User: The target is a CAP domain-containing protein from Sporomusa: MNKDRADNGLTALKSNVQLTKLAEDYAQDMIKRGYFSHYNPEGLSPFQRMNNAGITYKTAGENLAINTSVAAAEKAFMNSSGHRANILNSTYTDVGVGVVRSPGGSVYVVQEFISK

The starting binder is a nanobody: QVQLVESGGGLVQPGGSLRLSCAASGSISSDNLMGWYRQAPGKQRELVAHILGNGNADYADSVKGRFTISRDNAKNTVYLQMNSLKPEDTAVYYCNERPASRSLRKPGEDEDDYSWGQGTQVTVSS

The predicted pose of the binder on its target:
């Protein structure tokens, strides 16, 4: 992620502990309750989940992937215009990344982005 | 666009088995996630199982050990083998095809476009 930003003339995103916990918890929840969506079964968006966790931000975004490996997920993100736009958004300052492997062997990857 | 056609539903007694099939056609991504969902009357549609192109599969807890998802990439077909069926498995079963990655950038932004079949009824009753 930050290598891709550097290759595009952008500053590195700061690893954020609150966003990382949010991302890991969401990846685990998607596996545990069996869903793959920006909205959890209660209908909460990533923005509402951030708000509930007391995270403040000006703008925010989320990328989700299920893939065979973290490297494969990152490559797929960079090949998709919507996901790439989150990674290369110059206004974002902070990121949290959650990676959880499912019982079926897939990795669930969650990226949470904010600007402060 | 992707077109999805489900088949194999029906009426079965508790403890019985059914095998659902979903044939996909059209503009199918090689990096897709194919899955089975179900919706009982008055309930929200829920994931039953989904499978990556390499065969890695995940299951809802309620069906683990009883259901098996598989796919034949050459035929663009996904299968759901349902064993030890229970009355609570009664639902319309929908096939789904989607990208294995998603993004959201703003509140109210809706980028994801999912392909759904018309559904096939599974009824488990004495």
């Amino acid at each position: 992620m930050n290598k891709d930003r550097a290759d595009n003339g952008l500053t590195a995103l700061k690893s954020n502990v609150q966003l990382t916990k949010l991302a890991e918890d969401y990846a685990q929840d998607m596996i545990k309750r069996g869903y793959f969506s920006h909205y959890n079964p209660e209908g909460l968006s990533p923005f509402q989940r951030m708000n509930n966790a007391g995270i403040t931000y000006k703008t925010a975004g989320e990328n989700l992937a299920i893939n065979t490996s973290v490297a494969a997920a990152e490559k797929a993100f960079m090949n998709s215009s919507g996901h790439r736009a989150n990674i290369l958004n110059s206004t974002y300052t902070d990121v949290g990344v959650g990676v959880v492997r499912s019982p079926g062997g897939s990795v669930y990857v969650v990226q949470e982005f904010i600007s402060k | 666009q992707v077109q999805l056609v489900e088949s194999g539903g029906g009426l079965v007694q508790p403890g019985g088995s059914l095998r659902l099939s979903c044939a996909a056609s059209g503009s199918i991504s090689s990096d897709n996630l194919m899955g089975w969902y179900r919706q009982a009357p008055g309930k929200q549609r829920e994931l039953v199982a989904h499978i990556l192109g390499n065969g890695n599969a995940d299951y809802a807890d309620s069906v683990k050990g009883r259901f098996t998802i598989s796919r034949d990439n050459a035929k663009n077909t996904v299968y759901l083998q349902m064993n030890s069926l229970k009355p609570e498995d009664t639902a319309v079963y929908y096939c789904n095809e989607r990208p294995a990655s998603r993004s959201l950038r703003k509140p109210g932004e809706d980028e994801d476009d999912y392909s759904w079949g018309q559904g096939t009824q599974v009824t488990v009753s004495s």

Where do they meet?

Advisor: The binder's CDR3 runs along the target strand from Glu62 to Ile66, between the loop carrying Phe36 and His38 and the helices carrying Phe47, Phe77 and His83. CDR2 meets the target around Thr68 and from Ser102 to Tyr108. Numbering is sequential along each chain, not an antibody scheme. All structures and binding effects here are computed predictions, not laboratory measurements.

User: Binder Asn56 hydrogen-bonds to target Gly105, and Ala100 pairs backbones with target Ile66. How would p.Asn56Ser/p.Ala100Trp fare against the start?

Advisor: Likely far worse. Ser56 loses its bond. Trp100 keeps the pairing and adds target Ala65 and Ala76, but the binder's Leu33 and Asp58 each lose a contact. The bulky indole may shift the binder, though either change could be responsible.

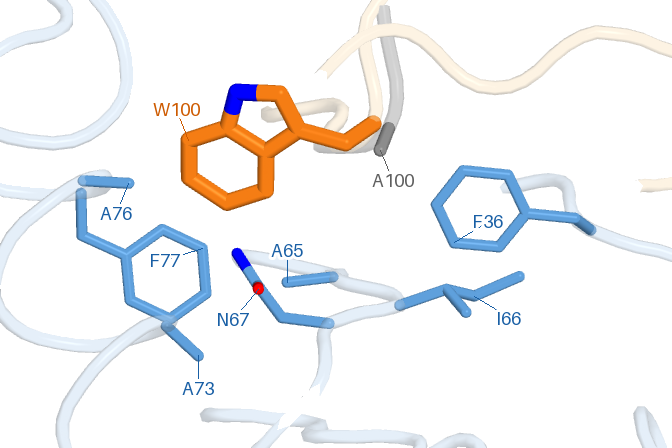
p.Ala100Trp near target Ala65, Ile66 and Ala76, with the old side chain gray, the new one orange and target residues blue. These views use one predicted model apiece and draw its polar contacts as dashes; the text counts only contacts that most of the models share.

User: Binder Ser103 bonds through its backbone to target His38 and His83, while Asp112 grazes His38. Should I expect p.Ser103Leu/p.Asp112Ser to boost binding?

Advisor: No, expect little change. Leu103 keeps both bonds and adds target Gly82 and Asn86, while Ser112 has no lasting contact. Position 103 seems to work mainly through its backbone.

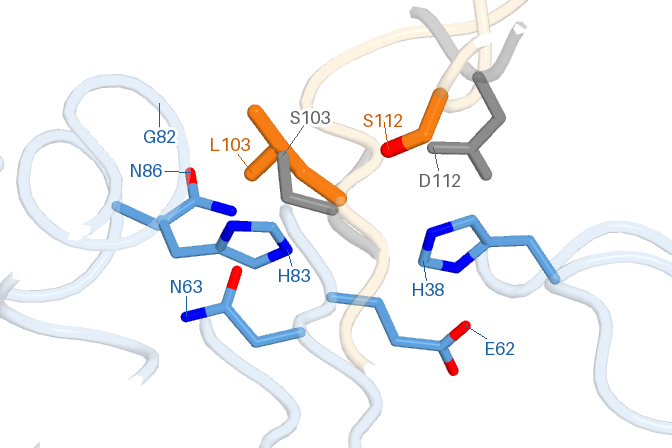
p.Ser103Leu/p.Asp112Ser with target His38, Gly82, His83 and Asn86.

User: Binder Leu52 rests against target Ile66 and Asn67, and Pro99 brushes Phe36. Does p.Leu52Ser/p.Pro99Gly weaken or strengthen the association?

Advisor: It weakens it greatly in the prediction. Ser52 loses contact, binder Leu33 slides from target Phe36 to Ile66 and Asn67, and binder His50 releases target Tyr108. Losing a hydrophobic contact and a rigid proline together plausibly unsettles the pose.

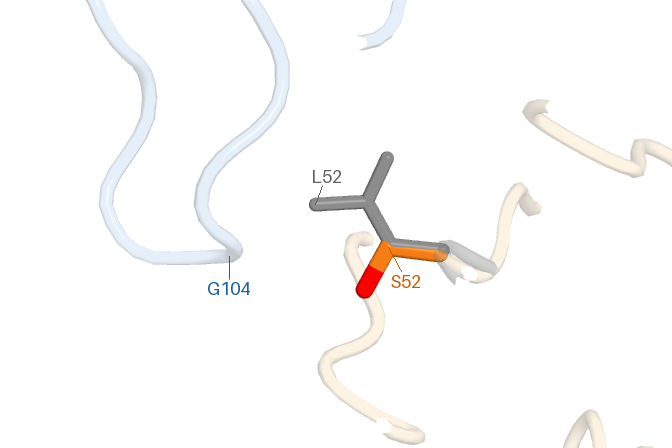
p.Leu52Ser near target Gly104, with the old binder overlaid on the new pose.

User: Binder Asp58 hydrogen-bonds to target Ser102, Gly104 and Tyr108, and Arg105 touches target Asn86. With p.Asp58Asn/p.Arg105Phe, which way would binding move?

Advisor: Sharply downward, most likely. No reliable pose emerges, so contacts cannot explain it. Asparagine lacks the charge that may strengthen aspartate's bonds, but the phenylalanine could also be at fault.

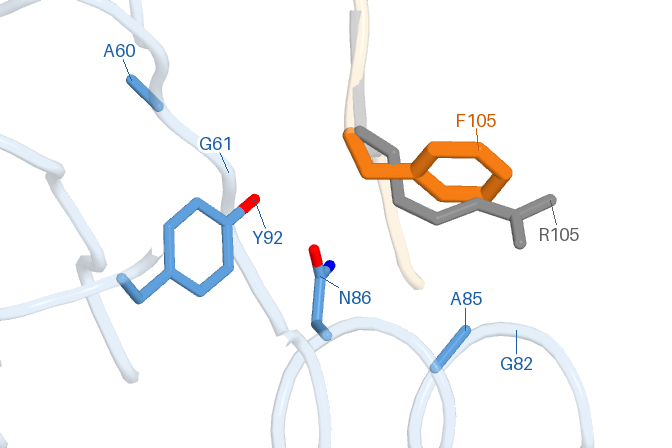
p.Arg105Phe with target Ala60, Gly61, Asn86 and Tyr92.

User: Binder Arg102 lies against target Phe36 and His38, its backbone bonded to Leu64 and His83, next to the binder's Ser103. Estimate whether p.Arg102Lys/p.Ser103Ala improves, impairs or maintains binding.

Advisor: It likely maintains it. Both positions keep their backbone bonds, and binder Glu111 gains bonds to target Ser37 and His38. Neither the guanidinium nor the hydroxyl appears essential.

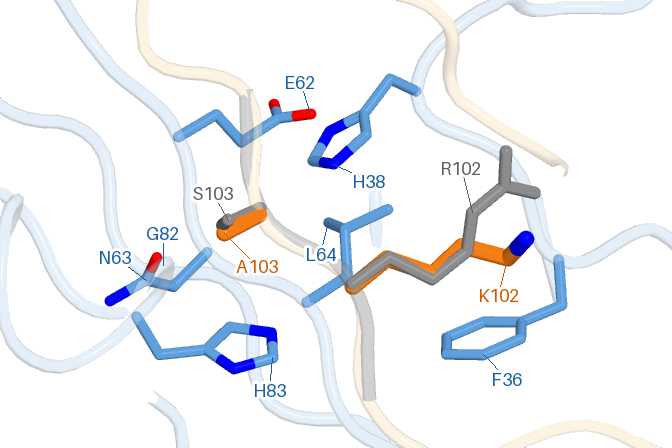
p.Arg102Lys/p.Ser103Ala with target Phe36, His38, Leu64 and His83.

User: Binder Leu52 contacts target Ile66, Ser103 holds the target's two histidines, and Pro107 sits against target Phe47. How would p.Leu52Tyr/p.Ser103Gly/p.Pro107Thr fare?

Advisor: Likely far worse, with no dependable pose to interpret. Tyrosine might crowd the interface, and the other two changes might loosen CDR3.

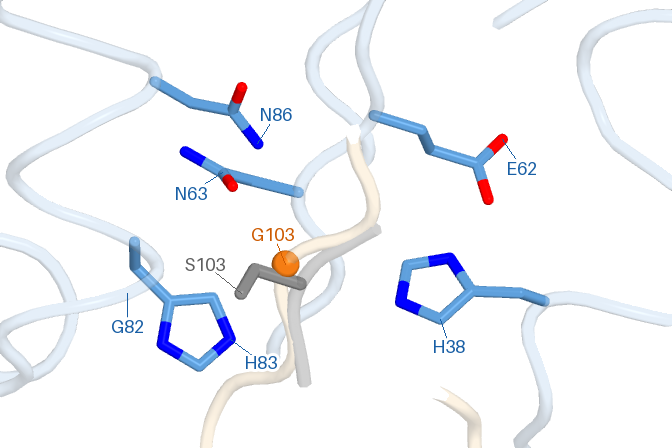
p.Ser103Gly with target His38, Gly82 and His83.

User: Binder Asn56 bonds to target Gly105, Arg102 covers Phe36 and His38, and Leu104 nestles against His38, Pro46 and Phe47. Should I expect a boost from p.Asn56Leu/p.Arg102Tyr/p.Leu104Met?

Advisor: Yes, a boost is likely, and this mutant becomes the current lead. Leu56 meets target Thr68 and Ser106, and Tyr102 keeps the arginine's contacts. Met104 adds target Tyr39 and a backbone bond to Asn86, while binder Glu111 engages target Ser37 and His38. Flexible methionine may fit the aromatic patch better, but the credit cannot be divided.

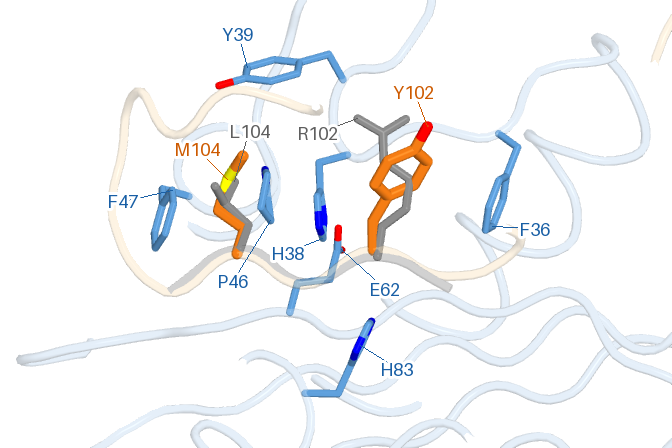
p.Leu104Met/p.Arg102Tyr with target Phe36, His38, Tyr39 and Phe47.

User: In the current lead, Ser101 touches target Ala65 and His83, Arg105 touches Ala85 and Asn86, and Pro107 touches Phe47. Does p.Ser101Arg/p.Arg105Phe/p.Pro107Tyr weaken or strengthen the association?

Advisor: It is predicted to weaken it greatly. Arg101 reaches target Ala76 and Ser80, but Phe105 and Tyr107 only skim the surface, and binder Glu111 loses its bonds. A charge in a largely nonpolar pocket may hurt, as may losing the proline.

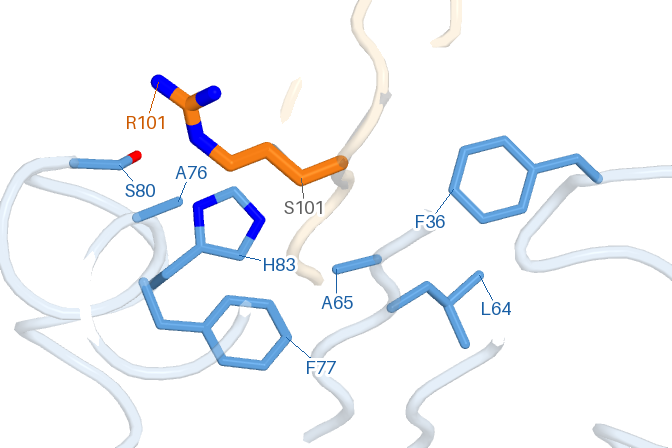
p.Ser101Arg with target Ala65, Ala76, Ser80 and His83.

User: Binder Leu52 leans on target Ile66 and Asn67, and Tyr102 on Phe36 and His38. Where would p.Leu52Val/p.Tyr102Leu take binding?

Advisor: Probably nowhere; it stays about flat. Val52 only grazes the target, but binder Leu33 picks up target Phe36 and Ile66, perhaps compensating. Leu102 covers target Phe36, His38 and Leu64, so a ring seems optional there.

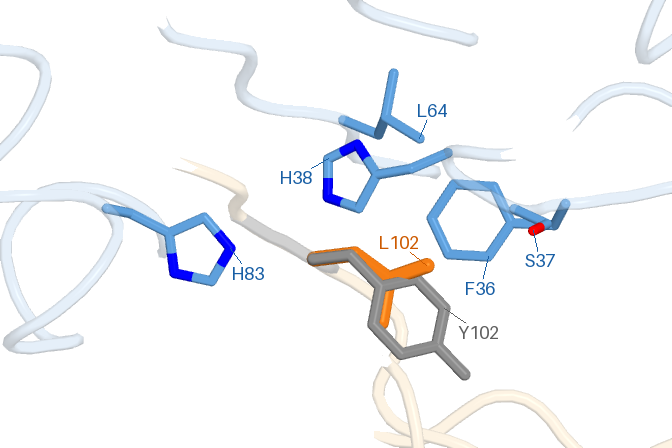
p.Tyr102Leu with target Phe36, His38 and Leu64.

User: Binder Arg98 bonds to the backbone of target Phe36, and Arg105 lies against Ala85 and Asn86. Estimate the effect of p.Arg98Gln/p.Arg105Asp.

Advisor: It likely improves binding, and both changes join the current lead. Gln98 keeps the bond, Asp105 makes only glancing contacts, and binder Tyr102 and Glu111 add target Leu64 and Tyr39, respectively. Shedding positive charge may help, though the contacts offer no clear explanation.

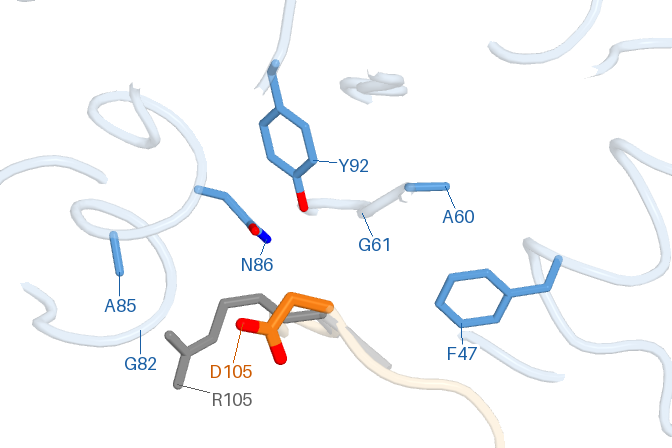
p.Arg105Asp with target Phe47, Ala60, Asn86 and Tyr92.

User: Binder Leu33 touches target Phe36, and Tyr114 bonds to that residue's backbone. How would p.Leu33Tyr/p.Tyr114Phe compare with the current lead?

Advisor: Likely far worse. Tyr33 adds target Ile66, but Phe114 lacks the hydroxyl for its bond, and binder His50 loses target Tyr108. Crowding, the missing bonds or both could be to blame.

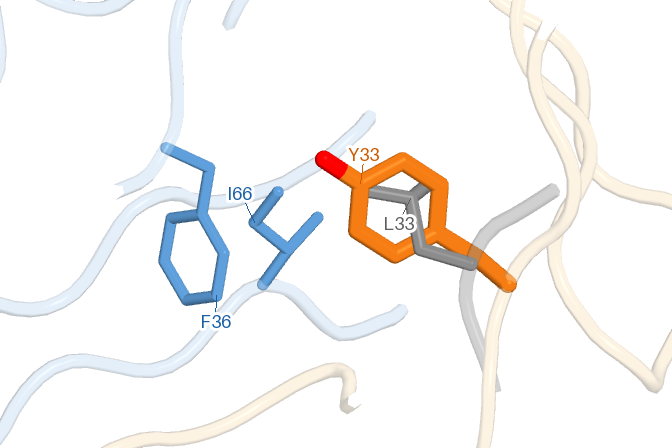
p.Leu33Tyr with target Phe36 and Ile66.

User: Binder Leu33, Gln98 and Tyr102 all contact target Phe36. Should I expect p.Leu33Tyr/p.Gln98Val/p.Tyr102Ser to boost binding?

Advisor: No, expect a steep decline. There is no trustworthy pose to read, but valine's side chain cannot hydrogen-bond and serine offers little packing, so the hold on target Phe36 may be lost.

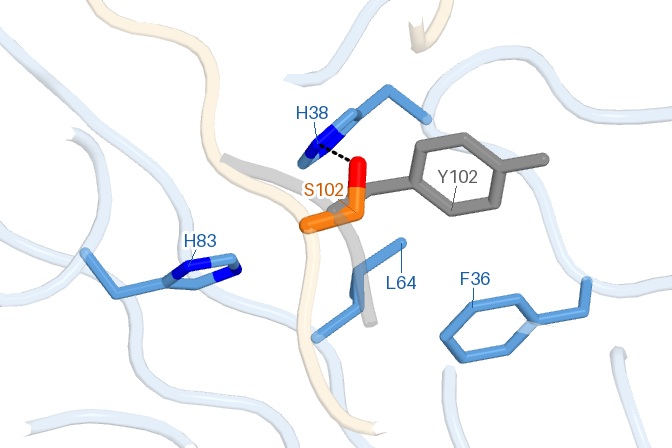
p.Tyr102Ser with target Phe36, His38, Leu64 and His83.

User: Binder Ala100 pairs with target Ile66, and Tyr102 covers Phe36, His38 and Leu64. Does p.Ala100Gly/p.Tyr102Phe weaken or strengthen the association?

Advisor: It weakens it in the model. The backbone bonds at both positions survive, but Phe102 loses side-chain packing with target Leu64, and binder Gln98 releases target Phe36. Since lysine and leucine are tolerated at 102, glycine's flexibility is a plausible cause.

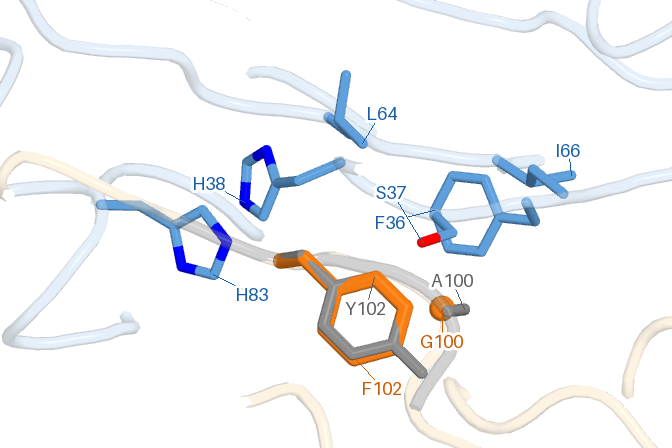
p.Tyr102Phe/p.Ala100Gly with target Phe36, His38, Leu64 and Ile66.

User: Binder Asp58 bonds to target Ser102 and Gly104, and Glu111 to Ser37 and His38. Which way would p.Asp58Pro/p.Glu111Asn move binding?

Advisor: Far downward, most likely. Pro58 merely touches target Ser106, and the shorter Asn111 keeps only Tyr39. Two sets of hydrogen bonds vanish together, which probably explains the drop.

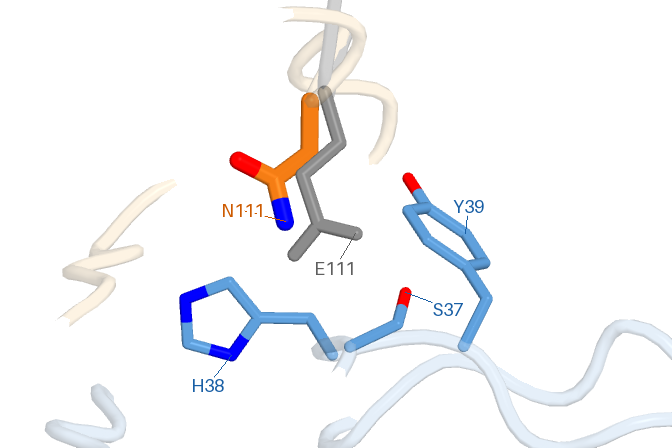
p.Glu111Asn with target Ser37, His38 and Tyr39.

User: Binder Asn54 touches target Thr68, and Ser101 touches Ala65 and His83. Estimate how p.Asn54Ala/p.Ser101Ile affects binding.

Advisor: It likely improves it, making this mutant the current lead. Ala54 hardly reaches the target, while Ile101 settles against target Ala76, Phe77 and His83. A branched hydrophobic side chain plausibly fills this pocket better than serine, though its effect is not isolated.

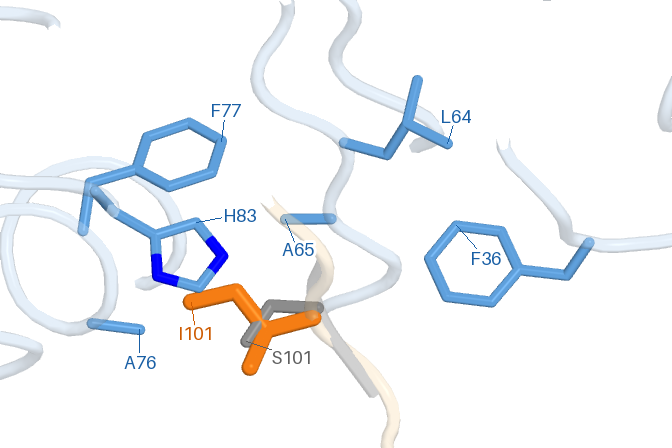
p.Ser101Ile with target Ala76, Phe77 and His83.

User: Binder Leu52 still meets target Ile66 and Asn67, and Ser103 holds His38 and His83. How would p.Leu52Val/p.Ser103Asn fare against the current lead?

Advisor: Likely worse. Val52 keeps only target Ile66, while Asn103 retains its backbone bonds and adds target Gly82. Valine is tolerated in an earlier mutant, so the asparagine or the changed background may matter; the contacts don't settle it.

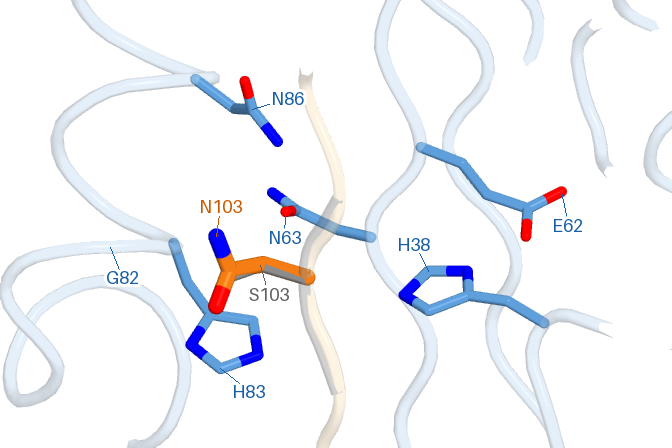
p.Ser103Asn with target His38, Gly82 and His83.

User: Binder Asp58 holds target Ser102 and Gly104, and Glu111 contacts Ser37, His38 and Tyr39. Should I expect a boost from p.Asp58Gly/p.Glu111Gln?

Advisor: No, expect a large decline. Gln111 preserves the glutamate's contacts, whereas Gly58 loses both bonds. That points to the aspartate, although the lost charge at 111 could contribute.

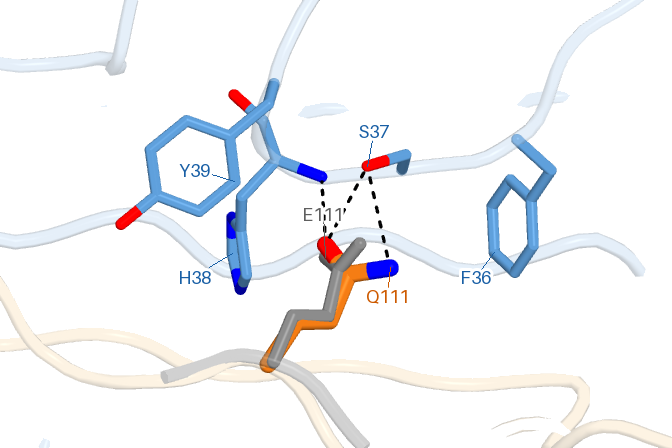
p.Glu111Gln with target Ser37, His38 and Tyr39.

User: Which design comes out best?

Advisor: The one carrying p.Asn54Ala/p.Asn56Leu/p.Arg98Gln/p.Ser101Ile/p.Arg102Tyr/p.Leu104Met/p.Arg105Asp, which has a confidently modelled interface and is predicted to bind far better than the start.

Its sequence is: QVQLVESGGGLVQPGGSLRLSCAASGSISSDNLMGWYRQAPGKQRELVAHILGAGLADYADSVKGRFTISRDNAKNTVYLQMNSLKPEDTAVYYCNEQPAIYSMDKPGEDEDDYSWGQGTQVTVSS

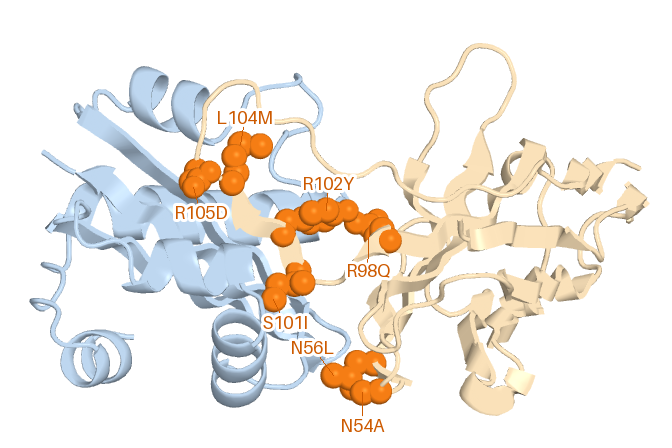
The final complex, with the target pale blue, the binder pale orange and side chains that differ from the start as orange spheres.

User: What does this target want from a binder?

Advisor: The predictions favor a CDR3 whose backbone, from 100 to 104, bonds to target Ile66, Leu64, Glu62, His38 and His83. Along it they favor alanine at 100, hydrophobic isoleucine at 101 against target Phe77, a sizeable side chain such as tyrosine at 102 over target Phe36, and methionine at 104 against target Tyr39 and Phe47. Position 103 tolerates serine, alanine or leucine.

Around that core, they favor binder leucines at 33, 52 and 56, Pro107, and hydrogen bonds from His50, Asp58, Gln98, Glu111 and Tyr114. Glutamine at 98 with aspartate at 105 is preferred to the two arginines.

The predictions argue against replacing binder Asp58 or Pro107, putting glycine into CDR3, or placing aromatics at 33, 52, 100 or 105. Every such mutant is predicted to bind worse, though each carries other changes too.